Designing a minibinder against a Myxococcota CBS-domain protein

The target, a putative signal transduction protein with CBS domains: MRVQEIMTADPTVLKPEDTLARADEEMMLGDIRHLPVVDRQGLLLGILSHRDVLAAGDGLDLPVSEYMAEDLVTVGPEVAAHEAAYLILRYAIGSVPVVDDDGHLVGIVTQTDFVRAAYGLLGGKVPVDQIELEEREADRV

The 65-residue starting binder: PSELAENVIVIALGLKVAAKLFSKELKQRFRDLVAELSEEDAENFSETFGQSPQDHIREYVDANQ

The binder's first two helices initially cover a largely hydrophobic target surface around Ala81 to Leu89 and Gln111 to Leu122. Substituted residues are always the binder's, and residues numbered above 65 are the target's. All structures and outcomes here are computed, with no affinity measurements behind them. Each mutant is built on and compared with the reference, the best design so far.

1. Relative to the starting design, tyrosine in place of Lys16 with leucine in place of Phe30 weakens the predicted interaction. No reliable pose emerges. Lys16 only grazes Leu89, but Phe30 packs against Val115, Ala118, Tyr119 and Leu122, a patch leucine may cover less well.

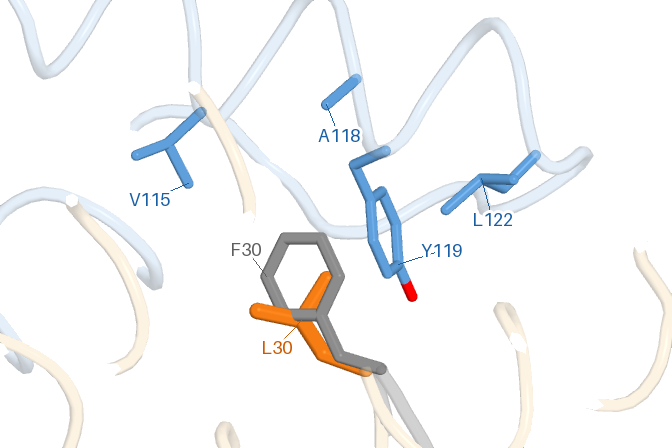
Leucine in place of Phe30 near Val115, Ala118, Tyr119 and Leu122, with the old side chain gray, the new orange and target residues blue. These views use one predicted model apiece and draw its polar contacts as dashes; the description keeps to bonds found in a majority of the models.

2. With lysine in place of Glu6 and methionine in place of Phe49, predicted affinity moves sharply upward. Position 6 still just brushes His82, and position 49 stays off the target. Binder Glu3 gains a hydrogen bond to target Met1's backbone and Arg29 reaches Ile131, but the contacts hardly explain so large a gain. This becomes the reference.

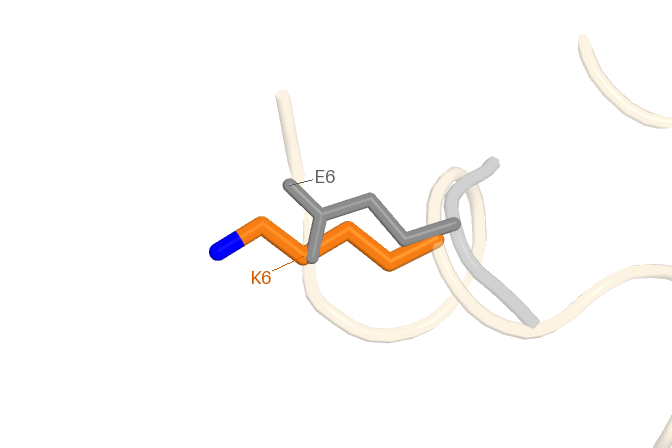
Lysine in place of Glu6, with no target residue close enough to draw.

3. Let's talk about arginine in place of Glu25 and histidine in place of Phe30. They badly hurt predicted binding. The pose shifts, position 25 loses Ile131 and Glu135, and the more polar histidine keeps only a trace of Leu122 from phenylalanine's hydrophobic patch.

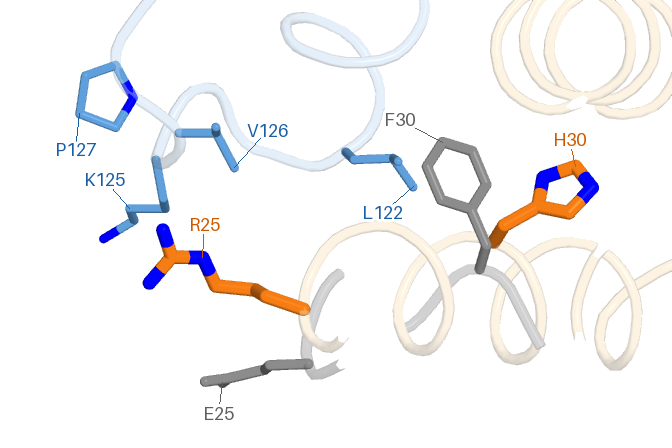
Histidine in place of Phe30 and arginine in place of Glu25, with Leu122, Lys125, Val126 and Pro127.

4. Threonine in place of Leu4 with glutamine in place of Leu13 makes the modelled interaction much weaker, leaving no dependable pose. Leu4 is peripheral, whereas Leu13 nestles among Ala85, Ile88, Leu89 and Phe114, where burying a polar amide is probably costly.

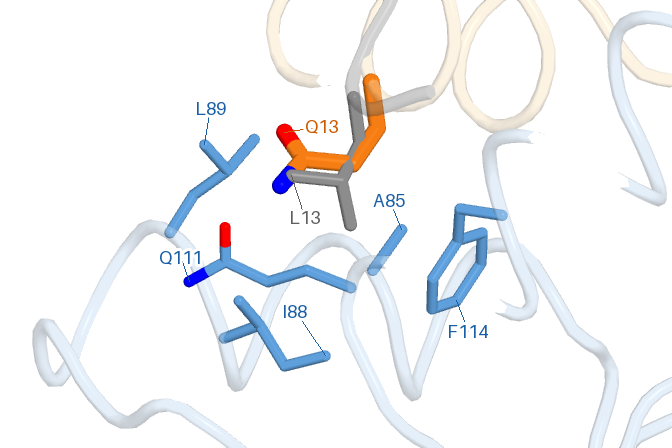
Glutamine in place of Leu13, with Ala85, Ile88, Leu89 and Phe114.

5. With alanine in place of Val10 and leucine in place of Arg29, computed affinity drops steeply. The pose becomes uncertain. Val10 sits among Ala81, His82, Phe114 and Leu121, where alanine could leave a gap, though disturbing Arg29's packing on Tyr119 and Ile131 may also matter.

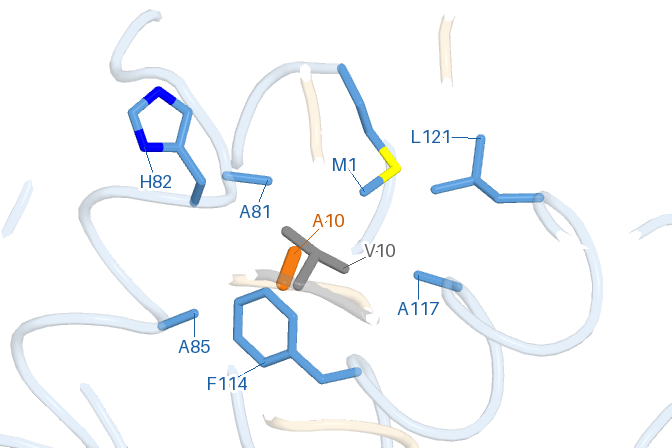
Alanine in place of Val10, with Ala81, His82, Phe114 and Leu121.

6. Consider isoleucine in place of both Lys16 and Leu21. This hurts predicted binding. Position 16 still skims Leu89 and Ile21 picks up Ala138, but Leu26 loses Tyr119 and Arg29 loses Ile131, so the cost may be indirect.

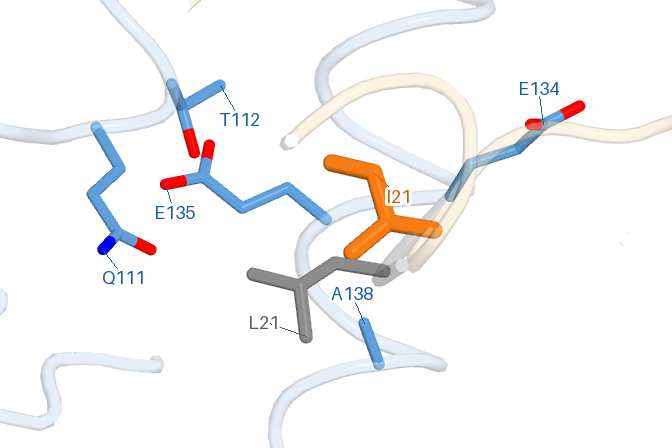
Isoleucine in place of Leu21, with Gln111, Thr112, Glu135 and Ala138.

7. Methionine in place of Leu26 with glutamate in place of Asp41 makes the predicted interaction much stronger. Position 26 keeps Tyr119 and trades Val128 and Ile131 for Leu122, while position 41 stays off the target. The pose shifts, settling Lys6 and Ile9 on His82 and Lys16 on Leu89. Flexible methionine may permit this seating, although neither substitution is tested alone. This is the new reference.

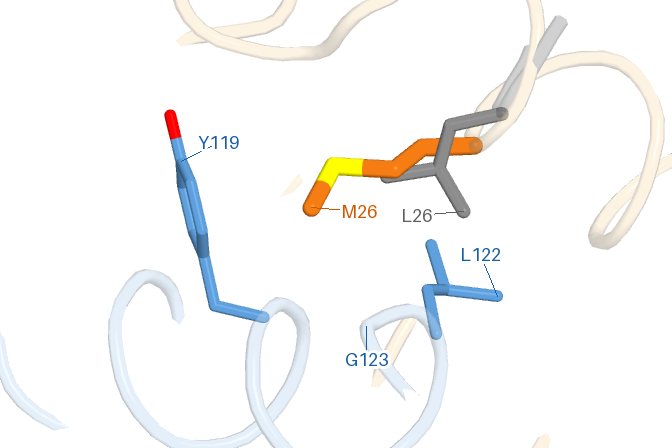
Methionine in place of Leu26, with Tyr119, Leu122 and Gly123.

8. With threonine in place of Ile11 and isoleucine in place of Leu13, expected affinity falls sharply. No convincing pose remains. Threonine brings a hydroxyl toward the nonpolar Ala118, Leu121 and Leu122, while isoleucine, branching near the backbone, may fit Leu13's pocket poorly.

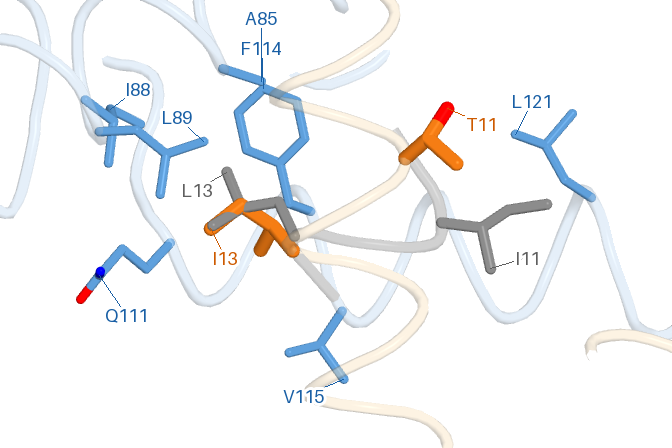
Isoleucine in place of Leu13 and threonine in place of Ile11, with Ala85, Ile88, Leu89, Phe114 and Leu121.

9. Take isoleucine in place of both Leu21 and Thr48. Predicted binding suffers greatly. In the reference, loop residue Leu21 packs on Tyr119 and shares a hydrogen bond with it involving backbone, while Thr48 rests on Tyr86. The pose shifts and all of this goes, with Ile21 meeting Ala138 instead.

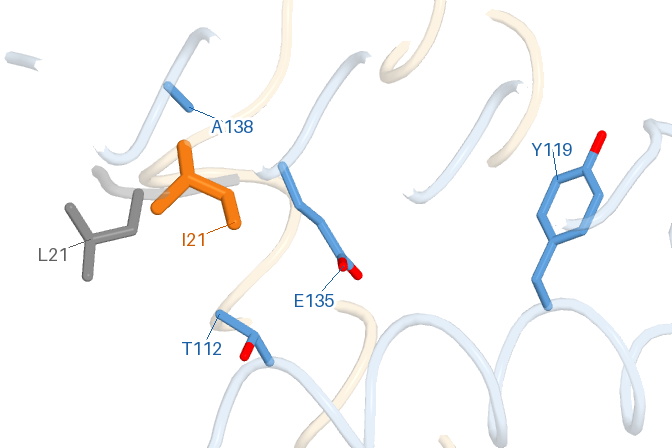
Isoleucine in place of Leu21, with Thr112, Tyr119, Glu135 and Ala138.

10. Aspartate in place of Asn7 with leucine in place of Ile11 greatly weakens the modelled interaction, and no pose is trustworthy. Both original residues lie against Leu121. A charge beside that leucine could be unfavorable, as could the altered branching at position 11.

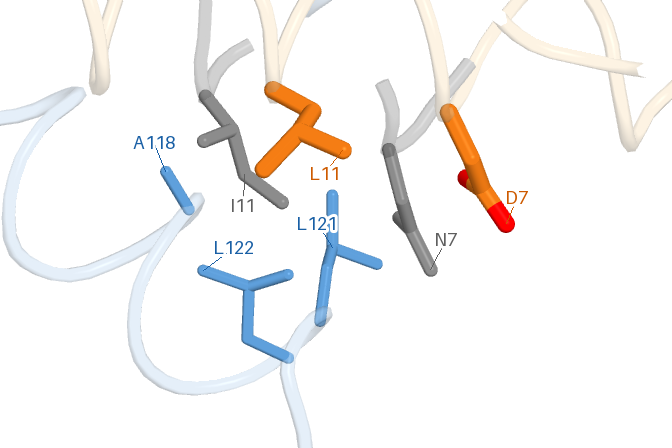
Leucine in place of Ile11 and aspartate in place of Asn7, with Ala118, Leu121 and Leu122.

11. With glutamate in place of Lys6 and proline in place of Val17, predicted affinity moves downward. Glu6 keeps His82, but Pro17 gives up valine's packing on Gln111 and Val115, merely brushing Val115 and Ala138. Proline may distort the helix, since Leu13 also loses Ile88 and Lys16 loses Leu89.

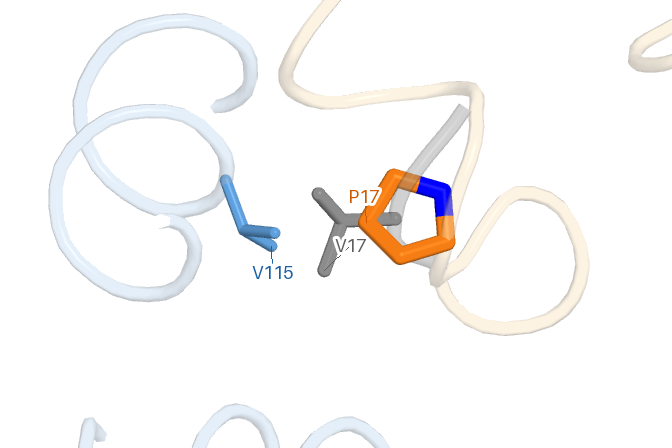
Proline in place of Val17, with Val115.

12. Let's talk about alanine in place of Ile11 and isoleucine in place of Leu33. They leave predicted binding about the same, so the reference stays. Ala11 keeps Leu122 but loses Ala118 and Leu121, while position 33 still grazes Leu122. Phe30 gains packing on Leu122, perhaps compensating. Bulk at position 11 seems dispensable here.

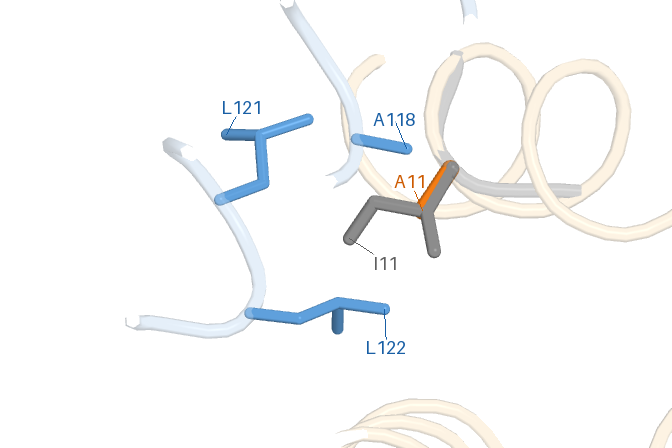
Alanine in place of Ile11, with Ala118, Leu121 and Leu122.

13. Arginine in place of Lys16 with leucine in place of Phe22 makes the computed interaction much weaker. Arginine keeps Leu89, but the pose shifts. Phe22 spans Val115, Ala118, Tyr119 and Leu122, the patch Phe30 originally covered, and leucine retains only Val115, suggesting that a broad ring is needed.

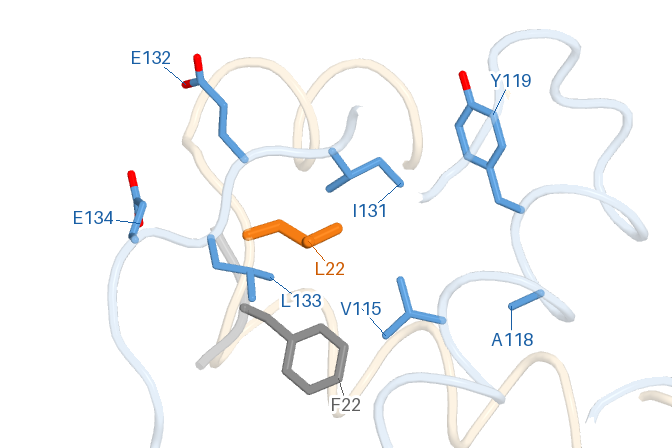
Leucine in place of Phe22, with Val115, Ala118, Tyr119 and Ile131.

14. With leucine in place of Ile9 and alanine in place of Lys16, predicted affinity falls a long way. Position 9 swaps His82 for Tyr86, and alanine loses Leu89, presumably lacking the reach of lysine's hydrocarbon stem.

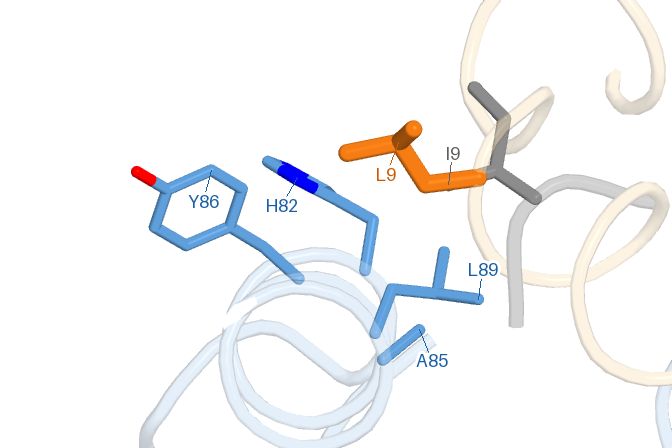
Leucine in place of Ile9, with His82, Ala85, Tyr86 and Leu89.

15. Consider glutamate in place of Lys6 and isoleucine in place of Thr48. They badly hurt modelled binding. Glu6 loosens from His82 and position 48 leaves Tyr86. As in the earlier Ile48 mutant, the pose shifts, Ile9 moves off His82 and Lys16 loses Leu89, hinting that threonine helps seat the binder.

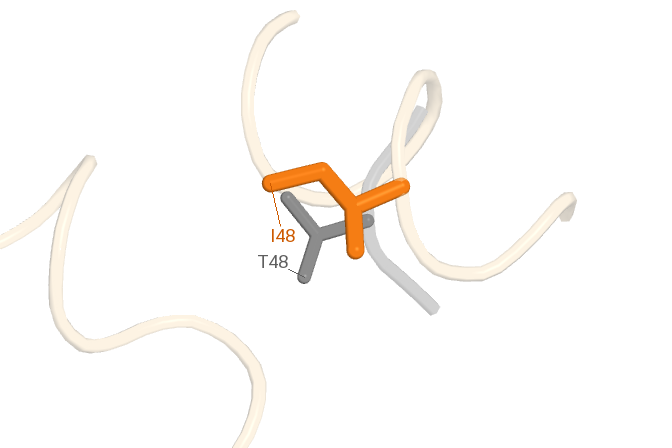
Isoleucine in place of Thr48, with no target residue close enough to draw.

16. Asparagine in place of Lys6 with leucine in place of Val17 greatly weakens the predicted interaction. No credible pose is found. Asparagine may fall short of His82, and leucine may crowd the space valine occupies against Gln111 and Val115.

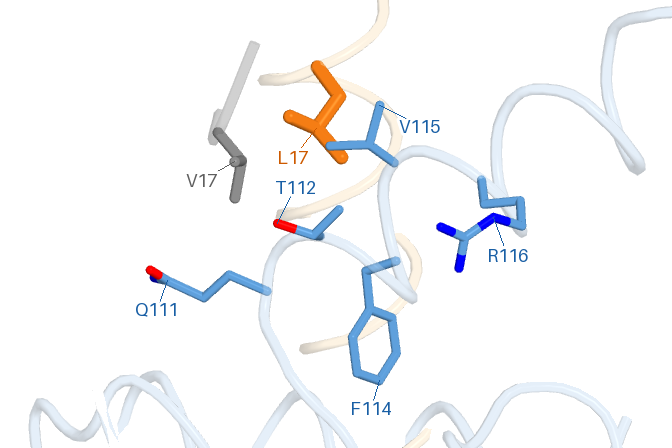
Leucine in place of Val17, with Gln111, Thr112, Phe114 and Val115.

17. With valine in place of both Leu13 and Arg29, expected affinity drops steeply. The pose shifts, and the shorter Val13 keeps Ala85, Leu89 and Phe114 but misses Ile88. Val29 meets Tyr119, giving up arginine's packing on Leu122 and its hydrogen bond to that residue's backbone, which valine's side chain cannot make.

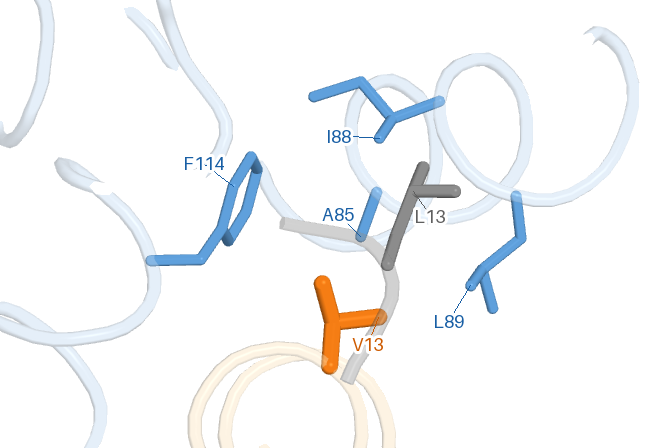
Valine in place of Leu13, with Ala85, Ile88, Leu89 and Phe114.

18. Take leucine in place of Ile11 and valine in place of Phe22. Predicted binding suffers greatly. Leu11 keeps isoleucine's partners, while Val22 retains only Tyr119 and Arg29 stops packing on Leu122. Losing the ring is the likelier cause, though both Leu11 mutants fare poorly.

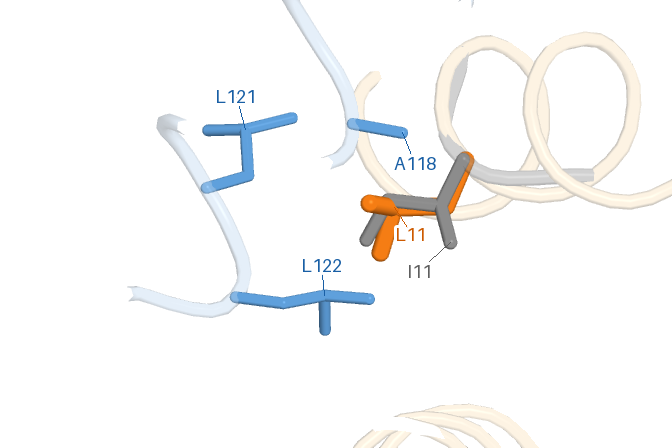
Leucine in place of Ile11, with Ala118, Leu121 and Leu122.

The best design overall is mutant 7, carrying Lys6, Met26, Glu41 and Met49. It is predicted to bind far better than the start, with a confidently modelled interface: PSELAKNVIVIALGLKVAAKLFSKEMKQRFRDLVAELSEEEAENFSETMGQSPQDHIREYVDANQ

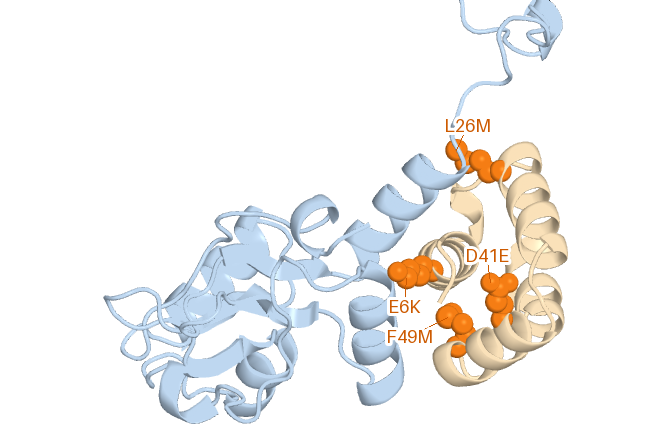
The final complex, with the target pale blue, the binder pale orange and side chains differing from the start as orange spheres.

Because substitutions come in pairs, preferences at single positions are inferences. The predictions favor a closely fitted hydrophobic face on the binder's first helix: Val10 against Ala81, His82, Phe114 and Leu121, Leu13 against Ala85, Ile88, Leu89 and Phe114, and compact Val17 against Gln111 and Val115. Position 11 takes isoleucine, or alanine when paired with Ile33. Beyond that helix, they favor Leu21 on Tyr119, an aromatic ring at 22 across Val115, Ala118, Tyr119 and Leu122, flexible Met26 on Tyr119 and Leu122, and Arg29 bonding to Leu122's backbone. Along the edge, Lys6 and Ile9 meet His82, Lys16 and Met49 meet Leu89, and Thr48 meets Tyr86.

The predictions argue against polar groups on the hydrophobic face, proline or leucine at 17, smaller side chains at 10 or 22, and replacing Phe30 with leucine or histidine. Even swapping leucine and isoleucine deserves caution, since shape appears to matter here as much as hydrophobicity.